The target is a DUF488 domain-containing protein.

Target sequence: MLTLFTNRFQAFQCPQGVPVRITLGAPRFKLPYSLTHSVRELAPRRDYLSQPEPEFTTAYRADLDQLGPERIAARLRQITQAEGDHRLVLLCFEDLAKPGLWCHRRVFAAWWKDVTGDEVRELSPMDQQGTLI

Starting minibinder, the first template: QRSRSEAEAAAEAFLEIVEEYEDEIPDEELVAKSLQRIRERFGELDEELLRAIVRRLRAHGYPRLVREVIEQLEADGAPPEVIEALRELQ

The two are predicted to dock like this:
Amino acid sequence: MLTLFTNRFQAFQCPQGVPVRITLGAPRFKLPYSLTHSVRELAPRRDYLSQPEPEFTTAYRADLDQLGPERIAARLRQITQAEGDHRLVLLCFEDLAKPGLWCHRRVFAAWWKDVTGDEVRELSPMDQQGTLI
Amino acid sequence: QRSRSEAEAAAEAFLEIVEEYEDEIPDEELVAKSLQRIRERFGELDEELLRAIVRRLRAHGYPRLVREVIEQLEADGAPPEVIEALRELQ
């Protein structure tokens, strides 16, 4: 069983599941939780990272298509097995409530829904009692 | 042709993004995401615009990000003469 969520590093709380980094680099600030898992295959590549949203999205989705949902699920299930928790929270930097930067985690969520039919829910600060510190 | 006032507006917009996120996002990703936003809003990153960005970064205490801008532009395939011009502003 595999249940996927997205969040940002600053908003993640341990009761939500297992934190998984999907960015090229780690946060510049100290985290109040252990972040030992990274899935580099779900991070965008540097060569399209600065491109406008249409070009970025096309290239990122092409990378995901080349991997395929079954390989991605297999990589993610290795984490669920190691941690004994089927809930994975894919983490990026951006606060999606703010204008400006967007995060590829939205593109991943849309792609996963398209190819598997499964939702990847963005965790909201308003949805979680005592999870915003 | 891009006006000087538009280049300065783009550089101000770039700086605003940097100031919002520089304590959260690693420099490489911050610069790449900031350039992405400027491309979306202002189009092609011509030399005049890029010079304005570099000058503002230096003036506002971000000389470390000038290196990252140049590195990202090299990865994007920017012309060598543009890269050299920006290095002279470091």
């Amino acid at each position: 069983m595999l249940t996927l969520f997205t969040n940002r590093f600053q908003a993640f709380q341990c009761p939500q599941g297992v934190p998984v980094r999907i960015t090229l680099g780690a946060p510049r600030f100290k985290l109040p939780y252990s972040l030992t898992h990274s899935v580099r295959e779900l991070a965008p590549r540097r060569d399209y990272l600065s491109q406008p949203e249409p070009e970025f999205t096309t290239a990122y989705r092409a990378d995901l298509d080349q991997l395929g949902p079954e390989r991605i699920a297999a990589r993610l299930r290795q984490i669920t097995q190691a941690e004994g928790d089927h809930r994975l929270v894919l983490l990026c930097f951006e606060d999606l409530a703010k204008p400006g930067l967007w995060c590829h985690r939205r593109v991943f969520a849309a792609w996963w829904k398209d190819v598997t039919g499964d939702e990847v829910r963005e965790l909201s600060p308003m949805d979680q009692q005592g999870t915003l510190i | 042709q891009r006006s000087r006032s538009e280049a300065e507006a783009a550089a101000e917009a770039f700086l605003e993004i940097v100031e919002e996120y520089e304590d959260e996002i690693p420099d490489e990703e911050l610069v790449a995401k900031s350039l992405q936003r400027i491309r979306e809003r202002f189009g092609e990153l011509d030399e005049e615009l890029l010079r304005a960005i570099v000058r503002r970064l230096r003036a506002h205490g971000y000389p470390r990000l000038v290196r990252e801008v140049i590195e990202q532009l090299e990865a994007d395939g920017a012309p060598p003469e543009v890269i050299e011009a920006l290095r002279e502003l470091q």

Nothing here is measured in a lab: all structures and changes in binding are computed predictions.

## Mutant 1

The binder's Y21 rests against target L101, while I17, also in helix 1, makes no lasting target contact. What does I17L/Y21D do?

It brings a large predicted loss, and no reliable bound structure emerges. Aspartate probably makes a poor substitute for an aromatic ring beside a leucine, although I17L may contribute.

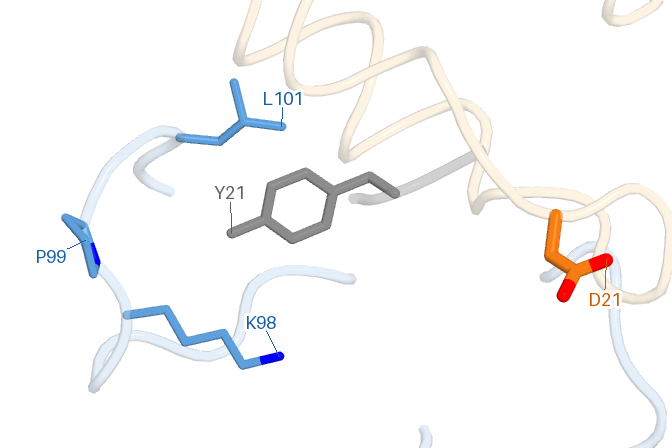
Y21D laid onto the template's pose, with the old side chain gray, the new one orange and target K98, P99 and L101 blue. Only one of the repeated predictions is pictured each time, with dashes for its possible hydrogen bonds; the discussion ignores those that don't recur across predictions.

## Mutant 2

In binder helix 2, E29 touches target L24 and hydrogen-bonds to the backbone of L24 and G25, while K33 forms a salt bridge with target E94. How does E29K/K33H fare?

The predicted loss is large, leaving the binder's placement uncertain. Histidine is shorter than lysine and mostly neutral, so it likely gives up the salt bridge, but the two mutations cannot be judged separately.

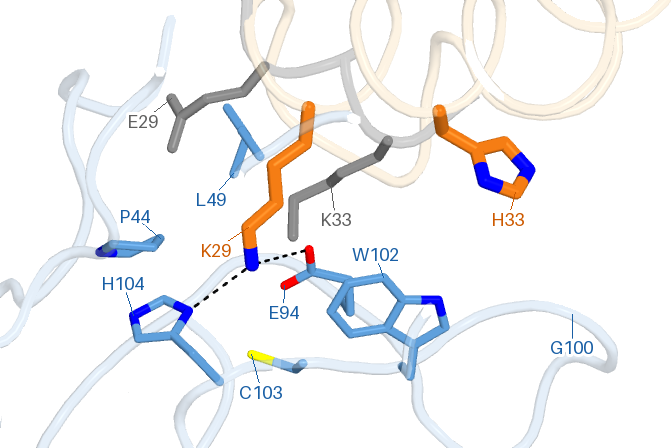
E29K/K33H among target L49, E94, W102 and H104.

## Mutant 3

Binder Q36 hydrogen-bonds to the target backbone at L49 and Q51 and nestles against S50, Q51 and W102. What follows from Y21M/E29T/Q36L, which also replaces the residues touching target L101 and L24?

A large predicted loss follows, with no convincing complex. Leucine's side chain cannot reproduce glutamine's hydrogen bonds, one plausible cause among three simultaneous changes.

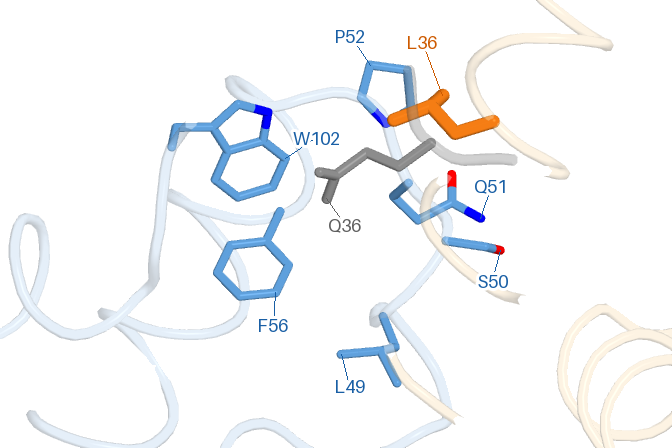
Q36L beside target L49, S50, Q51 and W102.

## Mutant 4

The binder's A32, in helix 2, lies against target L49 and S50. What is the effect of A32F?

This mutation alone causes a large predicted loss, and the binder cannot be placed with confidence. The helix probably approaches the target loop closely enough to fit a methyl group but not a phenyl ring.

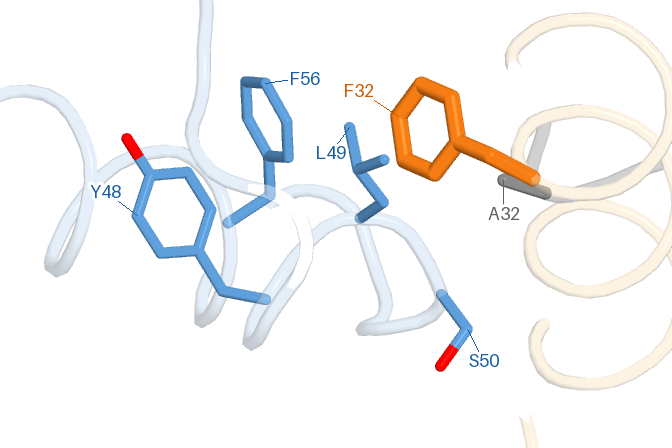
A32F near target Y48, L49, S50 and F56.

## Mutant 5

On binder helix 4, Q72 hydrogen-bonds to target R46 and touches S50, and D76 hydrogen-bonds to that serine. With binder K33 paired to target E94, what does K33E/Q72F/D76L yield?

It yields a predicted loss. F72 lies against target R46 and S50, and L76 against D47, but both hydrogen bonds vanish, as does binder Q36's backbone bond to S50. E33 now faces the like charge of E94, so repulsion may add to the cost.

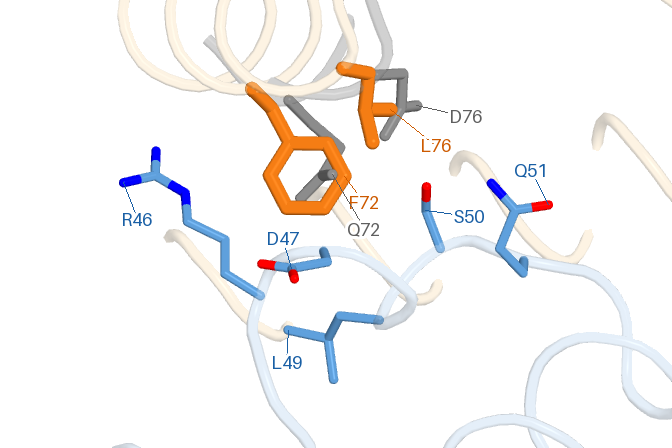
Q72F/D76L with target R46, D47 and S50.

## Mutant 6

The binder's loop residue P26 touches target G25 and F93, R37 hydrogen-bonds to the backbone of target G100, and Q72 bonds to target R46. Where does P26Y/R37Q/Q72T land?

Far below the template, with a large predicted loss and no trustworthy pose. Tyrosine might crowd the interface, or the shorter side chains might miss their partners, but no contacts are available to decide.

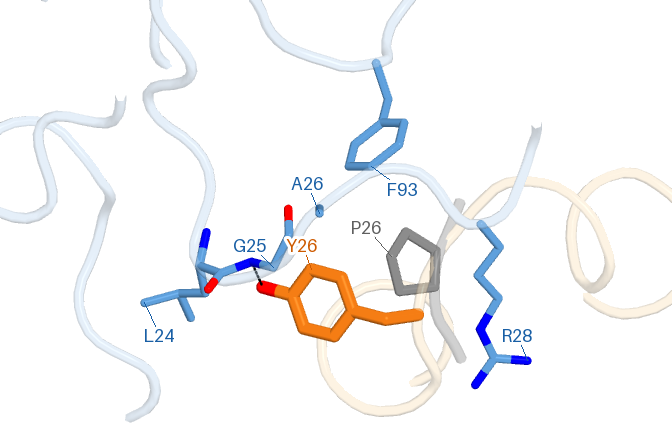
P26Y near target G25, R28 and F93.

## Mutant 7

Binder E20 forms a salt bridge with target K98, while R37 and D76 hydrogen-bond to target G100 and S50, respectively. What happens with E20D/R37L/D76S?

The result is a predicted loss. D20 and L37 hold no stable target contact, and S76 touches target D47. Binder Q36 loses its backbone bond to S50, and E40 lets go of target P52 and E53. New packing from helix 4 apparently cannot offset the missing polar links.

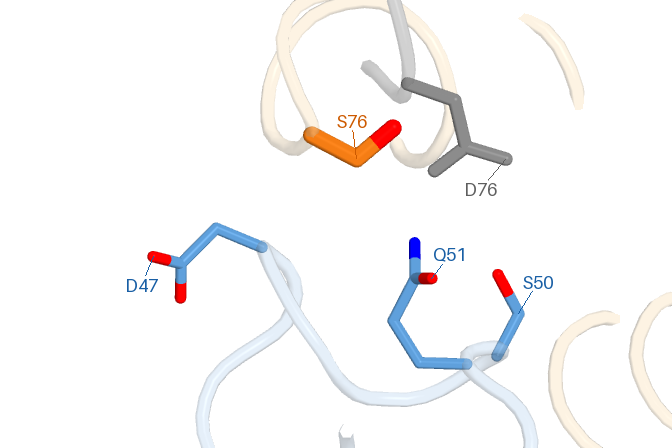
D76S beside target D47, S50 and Q51.

## Mutant 8

Binder E22 makes a backbone hydrogen bond to target R28, and P26 sits against target G25 and F93. How does E22D/P26D compare with the template?

Predicted binding is essentially unchanged, and the template stays. D22 keeps the backbone bond, which needs no particular side chain. D26 only grazes G25 and R28, but binder I25 gains a backbone bond to R28, perhaps balancing the reduced packing.

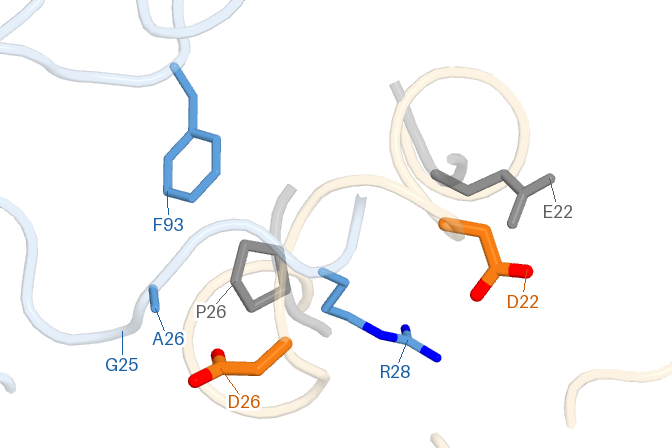
E22D/P26D with target G25, R28 and F93.

## Mutant 9

In binder helix 1, E20 pairs with target K98. What does E20G do on its own?

A large predicted loss results, with no dependable pose. The mutant carrying E20D also lacks the salt bridge yet still docks, so glycine's tendency to destabilize helices may be the greater problem.

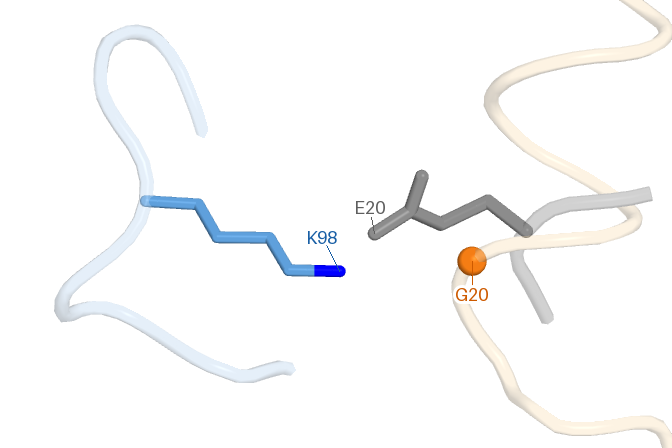
E20G opposite target K98.

## Mutant 10

Binder P26 contacts target G25 and F93, Q36 bonds to the backbone of target L49 and Q51, and Q72 bonds to target R46. What comes of P26I/Q36V/Q72L?

The mutant suffers a large predicted loss and finds no clear docking position. Valine and leucine lack the glutamines' hydrogen-bonding amides, and valine suits helices poorly. This fits a need for Q36, although neither mutant that changes it does so alone.

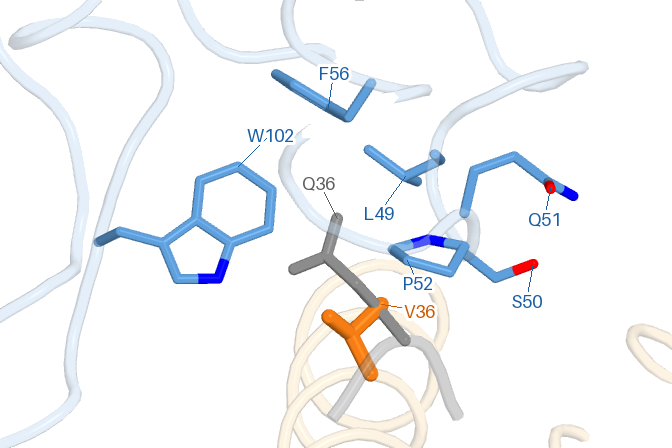
Q36V among target L49, S50, Q51 and W102.

## Mutant 11

At the start of binder helix 2, D27 forms a salt bridge with target R28. How does D27E turn out?

It gives a predicted gain and becomes the template. E27 only brushes R28, so its contacts do not explain the result. Glutamate's greater preference for helices is one possibility.

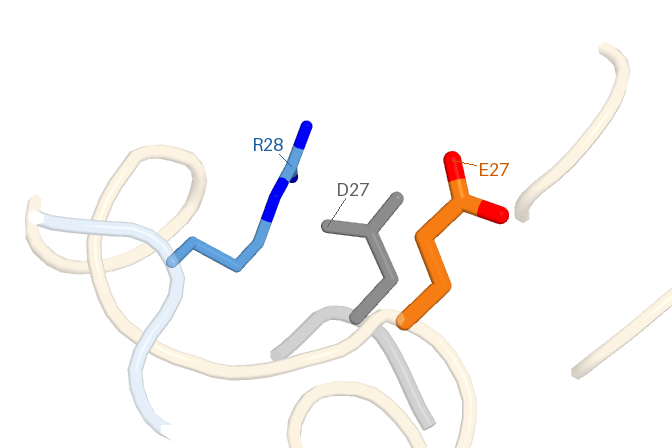
D27E next to target R28.

## Mutant 12

In the new template, D23 skims target R28 and F29, while E24 hydrogen-bonds to target Q10, shares a backbone bond with R28 and touches F29. Binder E40 lies against target P52 and bonds to W102 and the E53 backbone. What does D23A/E24V/E40D change?

The mutant shows a predicted loss. A23 and D40 keep their predecessors' contacts, whereas V24 trades the Q10 bond for packing against target F93. Binder E68 and Q72 also lose their polar links to target R46. The added nonpolar contact probably fails to repay these losses.

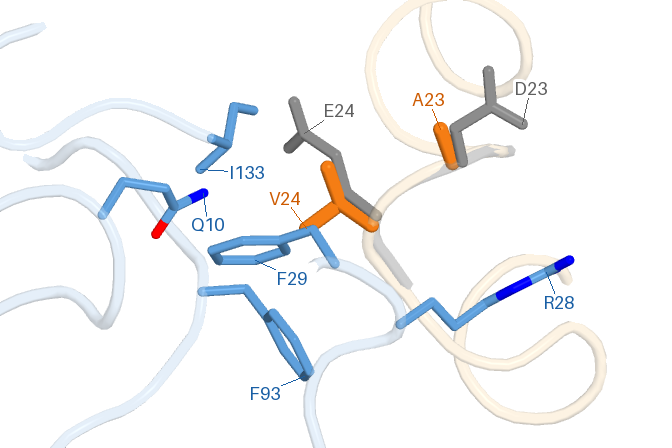
D23A/E24V near target Q10, R28, F29 and F93.

## Mutant 13

Binder R39 hydrogen-bonds to both the backbone and side chain of target S50 and leans on P52. Binder D76 also bonds to S50, and E22 makes a backbone bond to target R28. What is the outcome of E22Q/R39M/D76H?

The predicted loss is a large one. Q22 retains the backbone bond, M39 keeps only the P52 contact, and H76 switches to target Q51. Binder E40 and Q72 lose hydrogen bonds too. Stripping S50 of these polar partners is a likely cause, though no mutation is isolated.

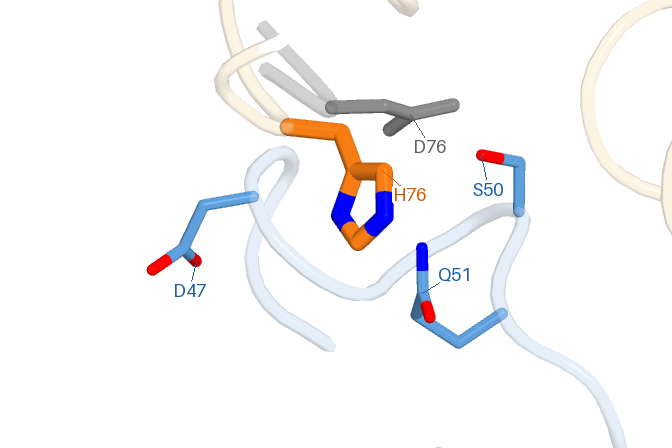
D76H with target D47, S50 and Q51.

## Mutant 14

The binder hydrogen-bonds to target R28 through E22's backbone, to the backbone of L24 and G25 through E29, and to S50 through D76. How does E22K/E29Y/D76E perform?

A predicted gain makes this the template, with all three mutations carried forward. Y29 settles against target L49, F93 and E94 and hydrogen-bonds to E94. E76 keeps the S50 bond and reaches target D47, while K22 has no persistent contact. The ring's packing and the longer acid plausibly outweigh the lost backbone bonds, but their shares are unknown.

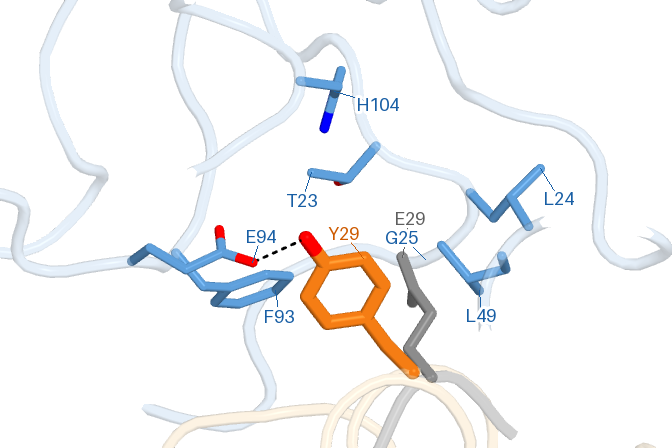
E29Y among target L24, G25, L49, F93 and E94.

## Mutant 15

In the binder's loop, I25 touches target F93. The binder's own L49, in helix 3, has no regular target contact. What results from I25M/L49I?

The pair produces a predicted gain and joins the template. M25 contacts both F93 and E94 of the target, and binder E28 gains a salt bridge with target R28. Longer, more flexible methionine may fit this surface better, although I49, still without a target contact, could help through the binder's fold.

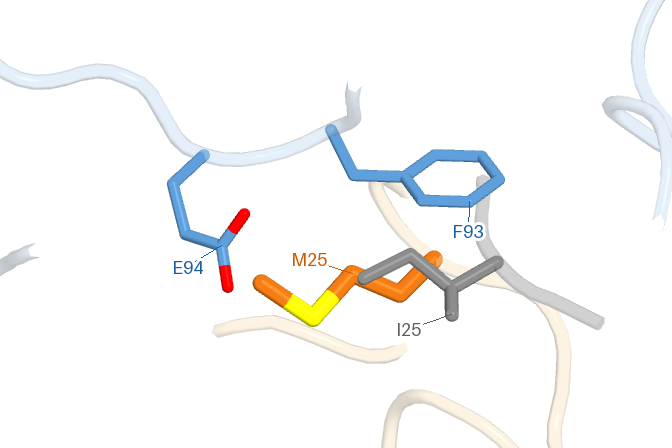
I25M beside target F93 and E94.

## Mutant 16

Binder Y29 lies against target L49, F93 and E94 and hydrogen-bonds to E94, which also pairs with binder K33. The binder's E40 engages target P52, E53 and W102. What does Y29F/K33I/E40D do?

It incurs a large predicted loss, so the template stands. F29 preserves the packing but lacks the bonding hydroxyl, I33 hardly reaches E94, and D40 makes only glancing contacts. Removing both polar links to E94 is a likely cause. Shortening E40 may add to it, though D40 keeps its contacts in mutant 12.

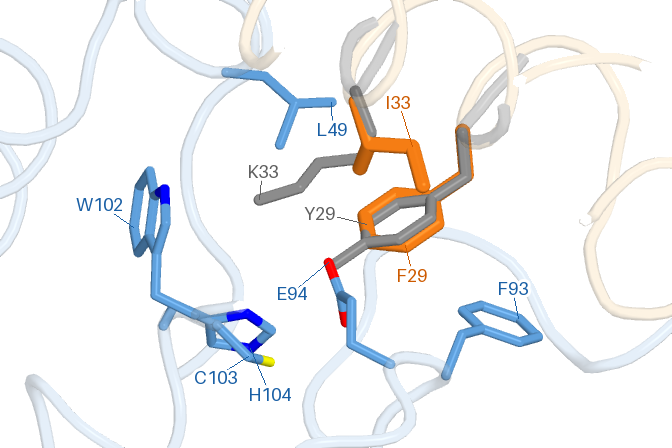
Y29F/K33I near target L49, F93, E94 and W102.

## The final design

The best design is mutant 15, which carries E22K/I25M/D27E/E29Y/L49I/D76E and shows a large predicted gain over the start.

Final sequence: QRSRSEAEAAAEAFLEIVEEYKDEMPEEYLVAKSLQRIRERFGELDEEILRAIVRRLRAHGYPRLVREVIEQLEAEGAPPEVIEALRELQ

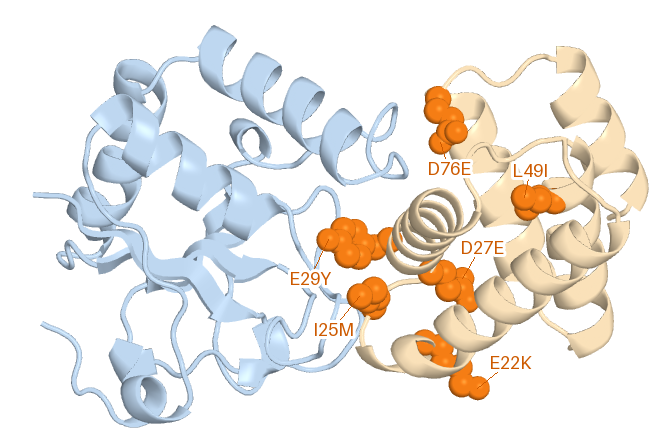
The whole final complex, with the target pale blue, the binder pale orange and side chains that differ from the start as orange spheres.

## What this target wants

The predictions favor an interface centered on binder helix 2 that combines close packing with polar bonds. Around target F93 and E94, they favor a flexible nonpolar side chain at 25 (methionine), an aromatic ring with a hydroxyl at 29 (tyrosine) and a positive charge at 33 (lysine). Along the target stretch from L49 to E53, they favor a small residue at 32, with Q36, R39 and E40 supplying hydrogen bonds to the backbone.

On the flanks, the best design keeps Y21 against target L101 and an acidic E24 paired with target R8 and K98. In helix 4, the long polar side chains of E68, Q72 and E76 engage target R46, D47 and S50.

The clearest things to avoid, each tested alone, are a bulky ring at 32 and glycine at 20. Combined mutations also argue, less directly, against removing the positive charge at 33 or exchanging the polar side chains at 24, 36, 39 and 72 for nonpolar ones.